# Nanobody substitutions at the surface of an anti-sigma factor antagonist

The surface covered by the binder was a mostly helical patch on an anti-sigma factor antagonist from Actinomycetota, combining aliphatic side chains and glycines with several polar and basic residues. The binder was a 113-residue nanobody. No experiments were involved: all structures and effects on binding were computed.

Target sequence: MSGAEATEFSVETIGSAHGAPVLAVHGQADLHTAPELRAAITNAIDGGAKGMVVDLSEATFIDSMTLGVLLGAVKRLRPTGGKVGIVCVDPHIRRIFEITLLDRVFSIHTDRAGALAVADGSA

Starting nanobody: QVQLVESGGGLVQPGRSLRLSCAASGYIALKSIMAWYRQAPGKQRELVASIFDIGIAVYADSVKGRFTISRDNGKNTVYLQMNSLKPEDTAVYYCNVILSGYWGQGTQVTVSS

Here is the predicted structure of the unmutated complex.
């Protein structure tokens, strides 16, 4: 996976020392790729994750279907108090969370360490 | 190919209520996030409320506790119940599918003593 112009979609699941997985999203996340992201989230929760981080640093685009998938994770984790942290540095993608007010639902961070602190429940 | 039609605006006195409706046609694939925006003269368009098909609604601070967004998926319609209206709520209210570029024509709400 090249970093400069990542048009090919992928989700990489990364374990962490804090216990919450990091789902690193690359490329365009849209209605065509939403099932793959949903599967990664489902697999993490079924595997026992009590919170998670979705890292959008390498995402080049997200749409309303992708936001719906992320909200599905929130719904799945809510009964146990679990949190979904978002890593987002691209101002265009960050603005999507701001204009939708989803920054009131997700914890938005500029790096994984901050997001993991919230997702692991230590913050 | 997607049409959004707002209705229910009007002139009302402060403290009164209005209910706005947004009927969507021809659009089903991206309806997971529907929103109401408003734009007062000389101001930027601002989000008033949004609703997701998973039962989460989000509100701007200026309307929280007074406005309620809801949706009827069977009628493909989104509503905004506006209670305890104030003069600062005066604006054109627009229905929108978030991130889609599809907007309605807007409905004028005027709150005037």
């Amino acid at each position: 996976m090249s970093g400069a112009e990542a048009t090919e979609f992928s989700v990489e699941t990364i374990g962490s020392a804090h216990g919450a997985p990091v789902l690193a999203v690359h490329g365009q996340a849209d209605l065509h790729t939403a099932p793959e992201l949903r599967a990664a989230i489902t697999n993490a929760i079924d595997g026992g994750a009590k919170g998670m981080v979705v890292d959008l640093s390498e995402a080049t685009f997200i749409d309303s279907m992708t936001l719906g998938v992320l909200l599905g994770a929130v719904k799945r984790l809510r009964p146990t108090g679990g949190k979904v942290g978002i890593v987002c540095v691209d101002p265009h993608i960050r603005r999507i969370f701001e204009i939708t007010l989803l920054d009131r639902v997700f914890s938005i961070h500029t790096d994984r360490a901050g997001a993991l602190a919230v997702a692991d429940g230590s913050a | 190919q997607v049409q959004l039609v707002e209705s229910g605006g009007g002139l009302v006195q402060p403290g009164r209520s209005l209910r706005l409706s947004c009927a969507a046609s021809g659009y089903i694939a991206l309806k997971s996030i529907m929103a109401w925006y408003r734009q007062a003269p000389g101001k930027q368009r601002e989000l008033v409320a949004s609703i997701f098909d998973i039962g989460i609604a989000v509100y701007a601070d200026s309307v929280k506790g007074r406005f309620t967004i809801s949706r009827d998926n069977g009628k493909n319609t989104v509503y905004l119940q506006m209670n305890s209206l104030k003069p600062e709520d005066t604006a054109v209210y627009y229905c929108n599918v978030i991130l889609s570029g599809y907007w309605g024509q807007g409905t004028q709400v005027t709150v005037s003593s």

Residues were numbered sequentially along each chain, without an antibody numbering scheme. Each variant was made from the running best and compared with it. The starting design had no reliably modelled binding position.

## I28T, I54D, V58A and I98L

The first variant combined I28T in CDR1, I54D and V58A in CDR2, and I98L in CDR3, none of which replaced a residue with assignable contacts. The set was predicted to reduce affinity and was dropped. Placement on the target remained uncertain, and no single substitution could be held responsible.

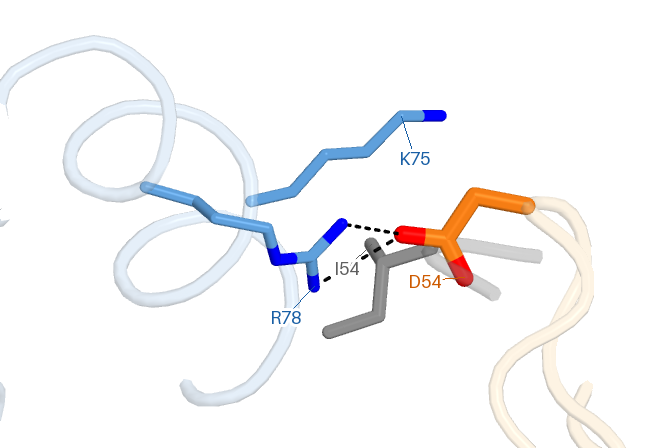
I54D near target K75 and R78, with the old binder laid onto the new pose (old side chain gray, new orange, target residues blue). Each close-up shows one of several predicted models, with close polar atoms joined by dashes; only those that persist from model to model count as bonds in the text.

## S50T

S50T added a methyl group to a CDR2 serine with no established partners. Recognition of the target was expected to continue essentially unaltered, and serine was retained. No contacts emerged for the threonine, a conservative replacement that preserved the hydroxyl.

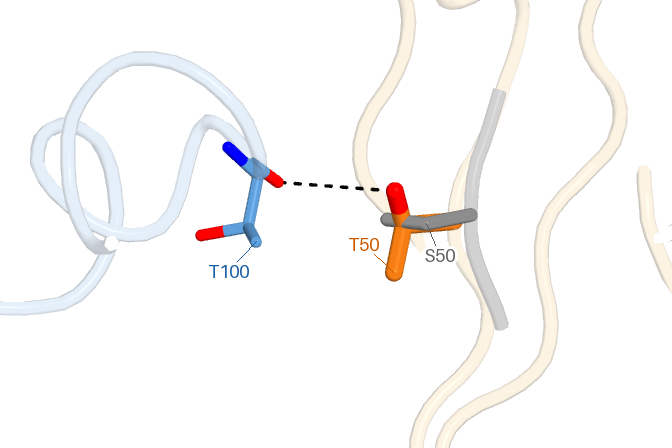
S50T beside target T100.

## I54F

I54F put an aromatic ring in place of a CDR2 isoleucine whose contacts were undefined. With it, the modelled binder plausibly bound about as well as before. The phenylalanine lay against target G72 and K75, but this packing brought no evident advantage and was not carried forward.

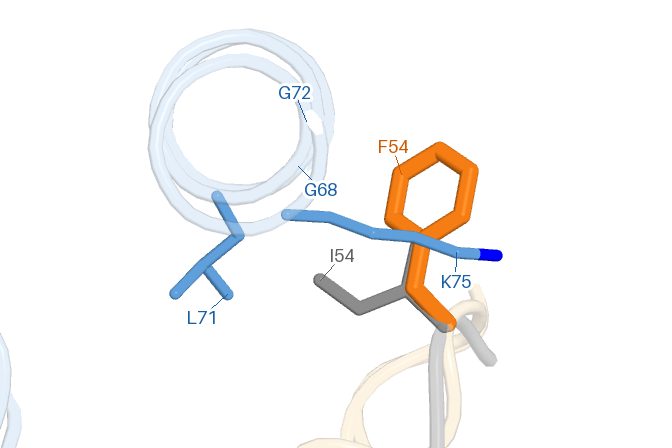
I54F with target G68, L71, G72 and K75.

## V58N

V58N replaced a CDR2 valine, also without known partners, with a polar amide. According to the model, it likely diminished binding, so valine stayed. The complex remained ill-defined, leaving no contacts to explain the decline.

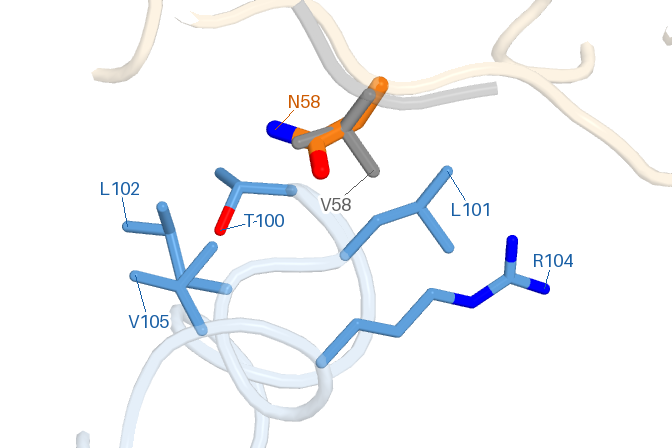
V58N with target T100, L101, L102, R104 and V105.

## L99Y

L99Y enlarged a CDR3 leucine that had no assigned contacts. The variant was predicted to bind worse and was discarded. The tyrosine could not be placed reliably, so a poor fit of its rigid ring was only a conjecture.

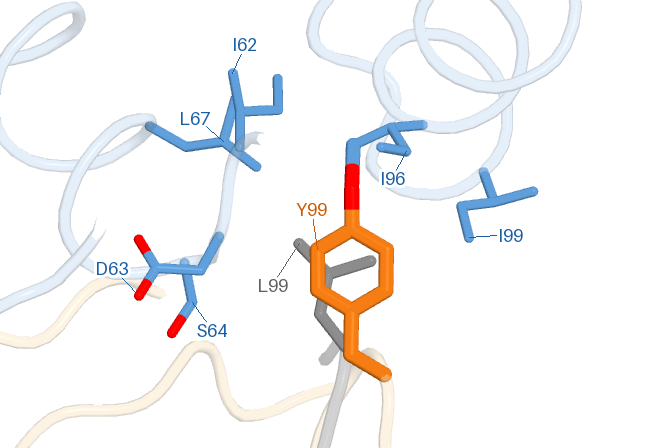
L99Y with target I62, D63, S64, L67, I96 and I99.

## V58Y

V58Y exchanged the same unplaced CDR2 valine for a large aromatic residue. Binding was computed to weaken, and the running best stood. The geometry was again unresolved, although tyrosine and asparagine shared the loss of a compact, wholly nonpolar side chain.

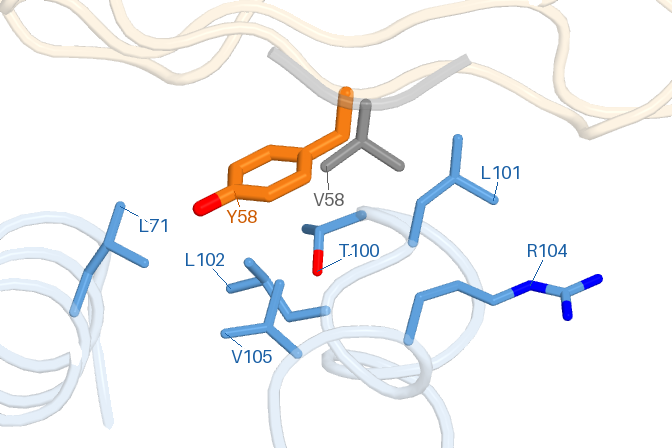
V58Y with target L71, T100, L101, L102, R104 and V105.

## S50M

S50M introduced a long, flexible side chain at the CDR2 serine, whose partners were still unknown. It was predicted to be affinity-reducing and was rejected. No dependable contacts appeared, but the tolerance of threonine suggested a position with limited room.

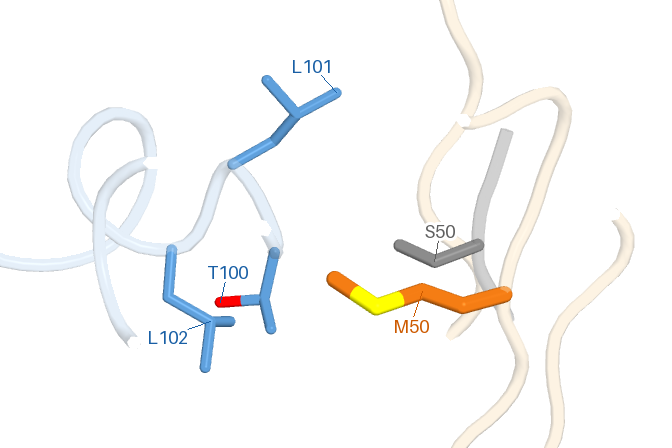
S50M with target T100, L101 and L102.

## V58S

V58S made the CDR2 valine, still without defined contacts, smaller and polar. Predicted recognition deteriorated, and valine was again kept. Although the interface remained unresolved, the results for serine, asparagine and tyrosine together implied a preference for a compact hydrophobic group.

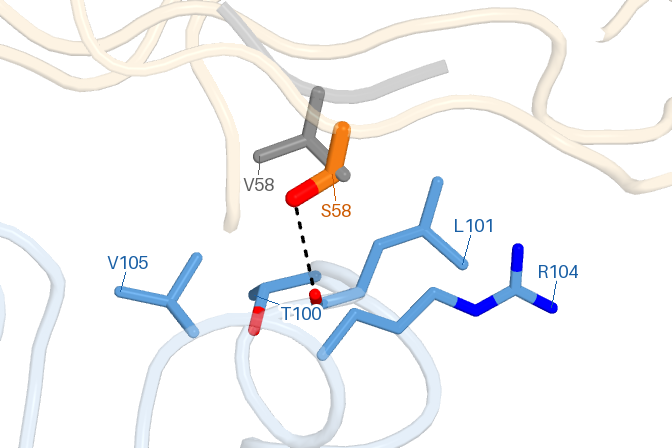
V58S with target T100, L101, R104 and V105.

## I98L

I98L, now alone, moved the branch point of a CDR3 side chain that had no assignable contacts. The modelled binder bound far better, and this variant became the running best.

The complex was now well defined, with L98 packed against target T100 and making a backbone hydrogen bond with target S64. Branching farther from the backbone may have let the loop settle against the target. The same substitution had been in the unfavorable first variant, where its companions apparently masked the benefit.

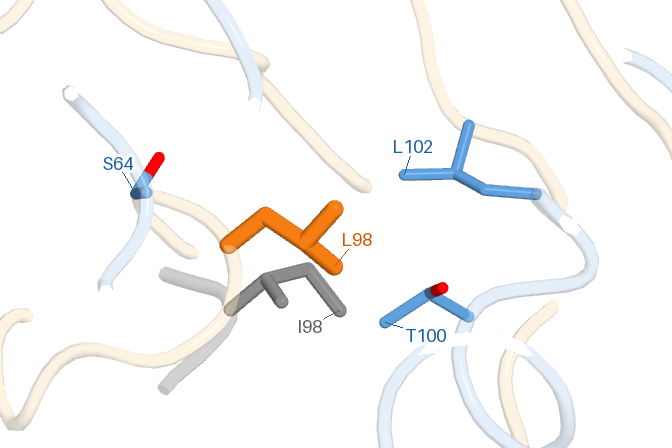
I98L with target S64, T100 and L102.

## F52S

F52S removed a CDR2 ring that had rested on target G68, L71 and G72. The model indicated enhanced binding, and the substitution was carried forward.

Serine only grazed target L71. Elsewhere, binder I56 lost its packing on target K75, and binder K64 came near the like-charged target R104. These changes did not explain the gain, but the ring may have held the nanobody away from a closer fit to the helix.

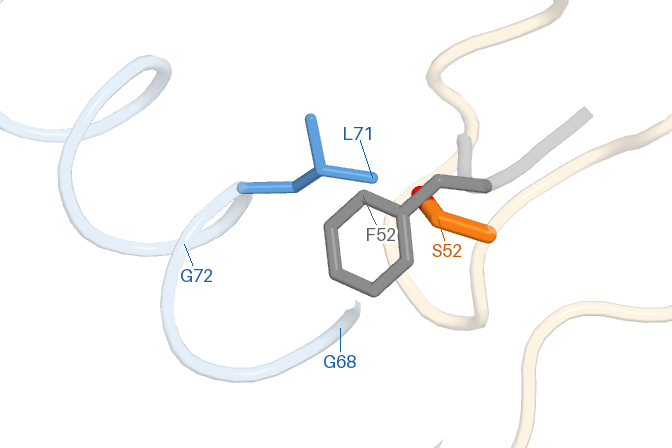
F52S with target G68, L71 and G72.

## D53S

D53S removed the charge from a CDR2 aspartate with no persistent target contact. The variant was predicted to bind worse and was not kept. Serine likewise had no stable partner, while binder L99 lost its packing on target D63. An indirect effect through loop shape was possible, but the cause was unclear.

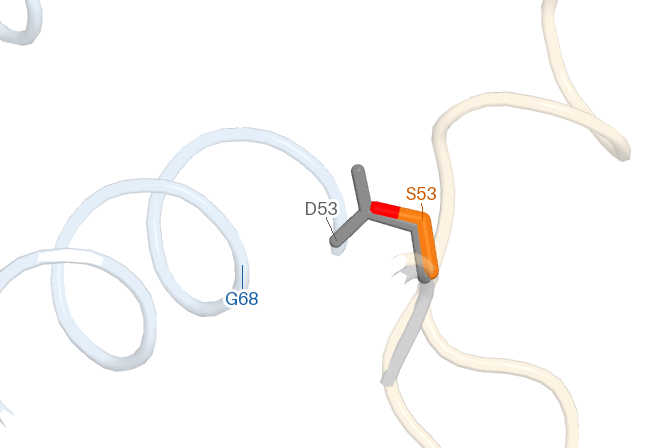
D53S near target G68.

## S52Y

S52Y restored an aromatic ring where serine had only brushed target L71. Computed binding weakened sharply, so serine remained.

Tyrosine packed on target G68 and L71, but binder I33 lost its backbone hydrogen bond with target S64, and binder L99 lost contact with target D63. As with phenylalanine, bulk here probably compromised the wider fit, even while adding local contact.

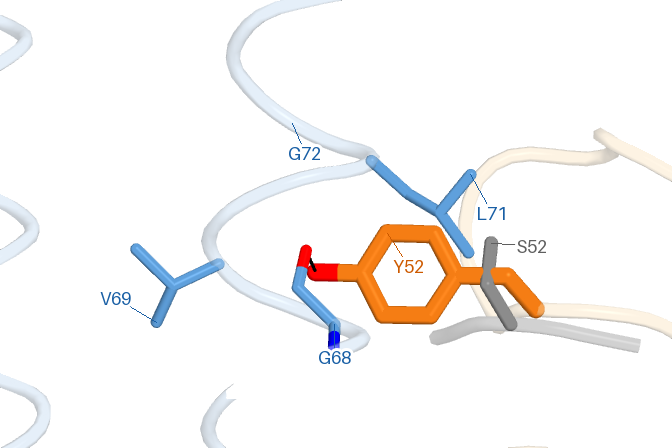
S52Y with target G68, V69, L71 and G72.

## I54D

I54D, this time alone, replaced a CDR2 isoleucine that packed on target L71 and K75 and made a backbone hydrogen bond with K75. It was predicted to enhance affinity and entered the running best.

Aspartate kept both interactions with K75 but left L71. Binder S52 now packed on target L71, I56 on target K75, and L98 showed its backbone bond with target S64, although L99 lost contact with target D63. A negative charge plausibly suited this basic end of the helix in a way that neither isoleucine nor phenylalanine could, though no salt bridge was evident.

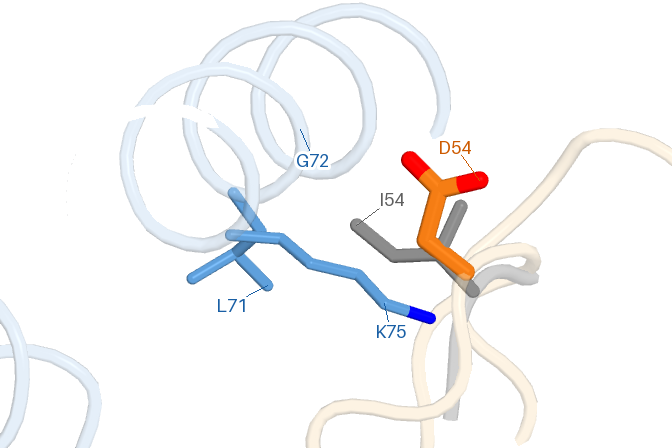
I54D with target L71, G72 and K75.

## S32G, I33V, D53Y and G101S

This variant combined S32G and I33V in CDR1, D53Y in CDR2 and G101S in CDR3. Binder S32 had skimmed target S64 and M65, while I33 had packed on target L67, G68 and L71 and made a backbone hydrogen bond with S64. Binder D53 had grazed target G68, and G101 had no lasting contact. Recognition was predicted to improve, and all four were carried forward.

G32 still skimmed the same residues, and V33 retained the S64 bond and L67 packing. Neither Y53 nor S101 engaged the target steadily. Binder Y27 and I28 gained packing on target M65, and L99 recovered its contact with target D63. Smaller CDR1 residues may have let that loop approach M65, but no substitution could be credited individually.

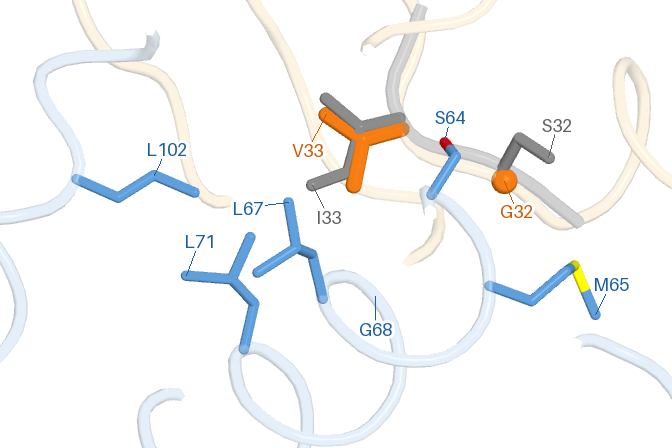
I33V and S32G with target S64, M65, L67, G68, L71 and L102.

## Y59D

Y59D replaced a CDR2 tyrosine that made a backbone hydrogen bond with target R104. The modelled binder plausibly bound about the same, and tyrosine was retained. Aspartate preserved the bond, consistent with an interaction largely independent of the side chain, while binder V58 lost its packing on target L101.

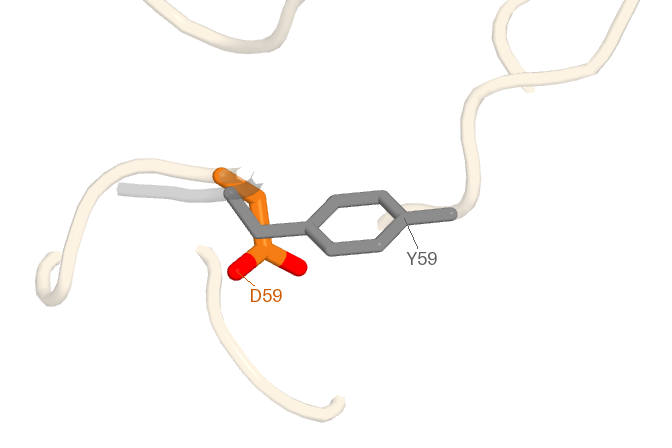
Y59D, with no target residue close enough to be drawn.

## L99R

L99R introduced a positive charge at a CDR3 leucine that packed on target D63, L67, I96 and T100. The model indicated greatly diminished binding, and leucine was kept.

Arginine touched only I96 and formed no salt bridge with D63. Binder Y27 also lost contact with target M65, I56 lost target L71, and L98 lost its bond with target S64. Together with the tyrosine result, this suggested a snug, mostly nonpolar site unsuited to larger, more polar residues.

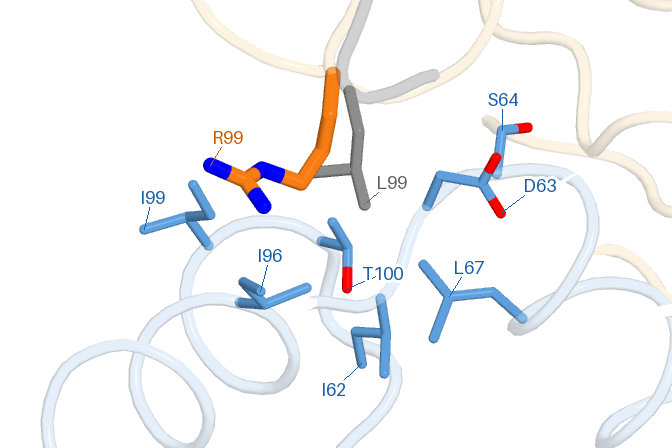
L99R with target I62, D63, S64, L67, I96, I99 and T100.

## The overall best design

The best design carried S32G, I33V, F52S, D53Y, I54D, I98L and G101S. It was predicted to bind far better than the starting nanobody, through a confidently modelled interface.

Final nanobody: QVQLVESGGGLVQPGRSLRLSCAASGYIALKGVMAWYRQAPGKQRELVASISYDGIAVYADSVKGRFTISRDNGKNTVYLQMNSLKPEDTAVYYCNVLLSSYWGQGTQVTVSS

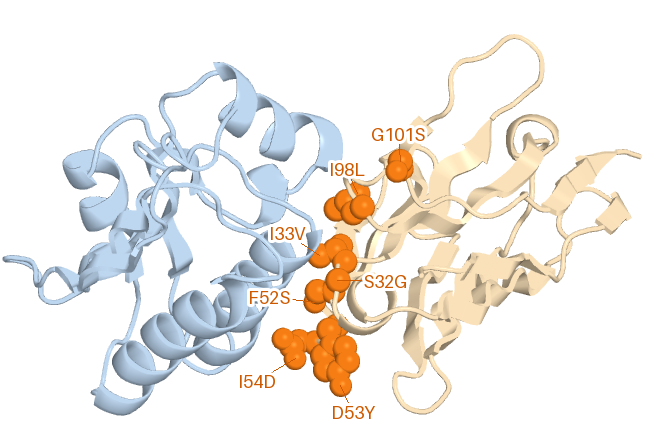
The final complex, with the target pale blue, the binder pale orange and side chains differing from the start shown as orange spheres.

## What the predictions favored

The predictions favored leucine at binder positions 98 and 99, against the target surface formed by D63, L67, I96 and T100. Binder L47 and V58 extended the nonpolar cover to target L101, with valine preferred at 58. In CDR1, Y27, I28 and K31 packed on target M65, while V33 touched target L67 and, like L98, made a backbone hydrogen bond with target S64.

Beside target G68 and L71, a small serine was favored at binder position 52. Acidic residues met the target's basic ones, with binder D54 against K75 and framework D61 in a salt bridge with R104. Binder I56 packed on target L71, K75 and R78, and position 59 held a backbone bond with R104 as either tyrosine or aspartate.

The predictions argued against aromatic rings at binder position 52, isoleucine at 98, tyrosine or arginine at 99, and serine at 53. With less structural support, they also disfavored methionine at 50 and polar or bulky residues at 58. Overall, they favored side chains that let the loops fit together on the target over those that merely added local contact.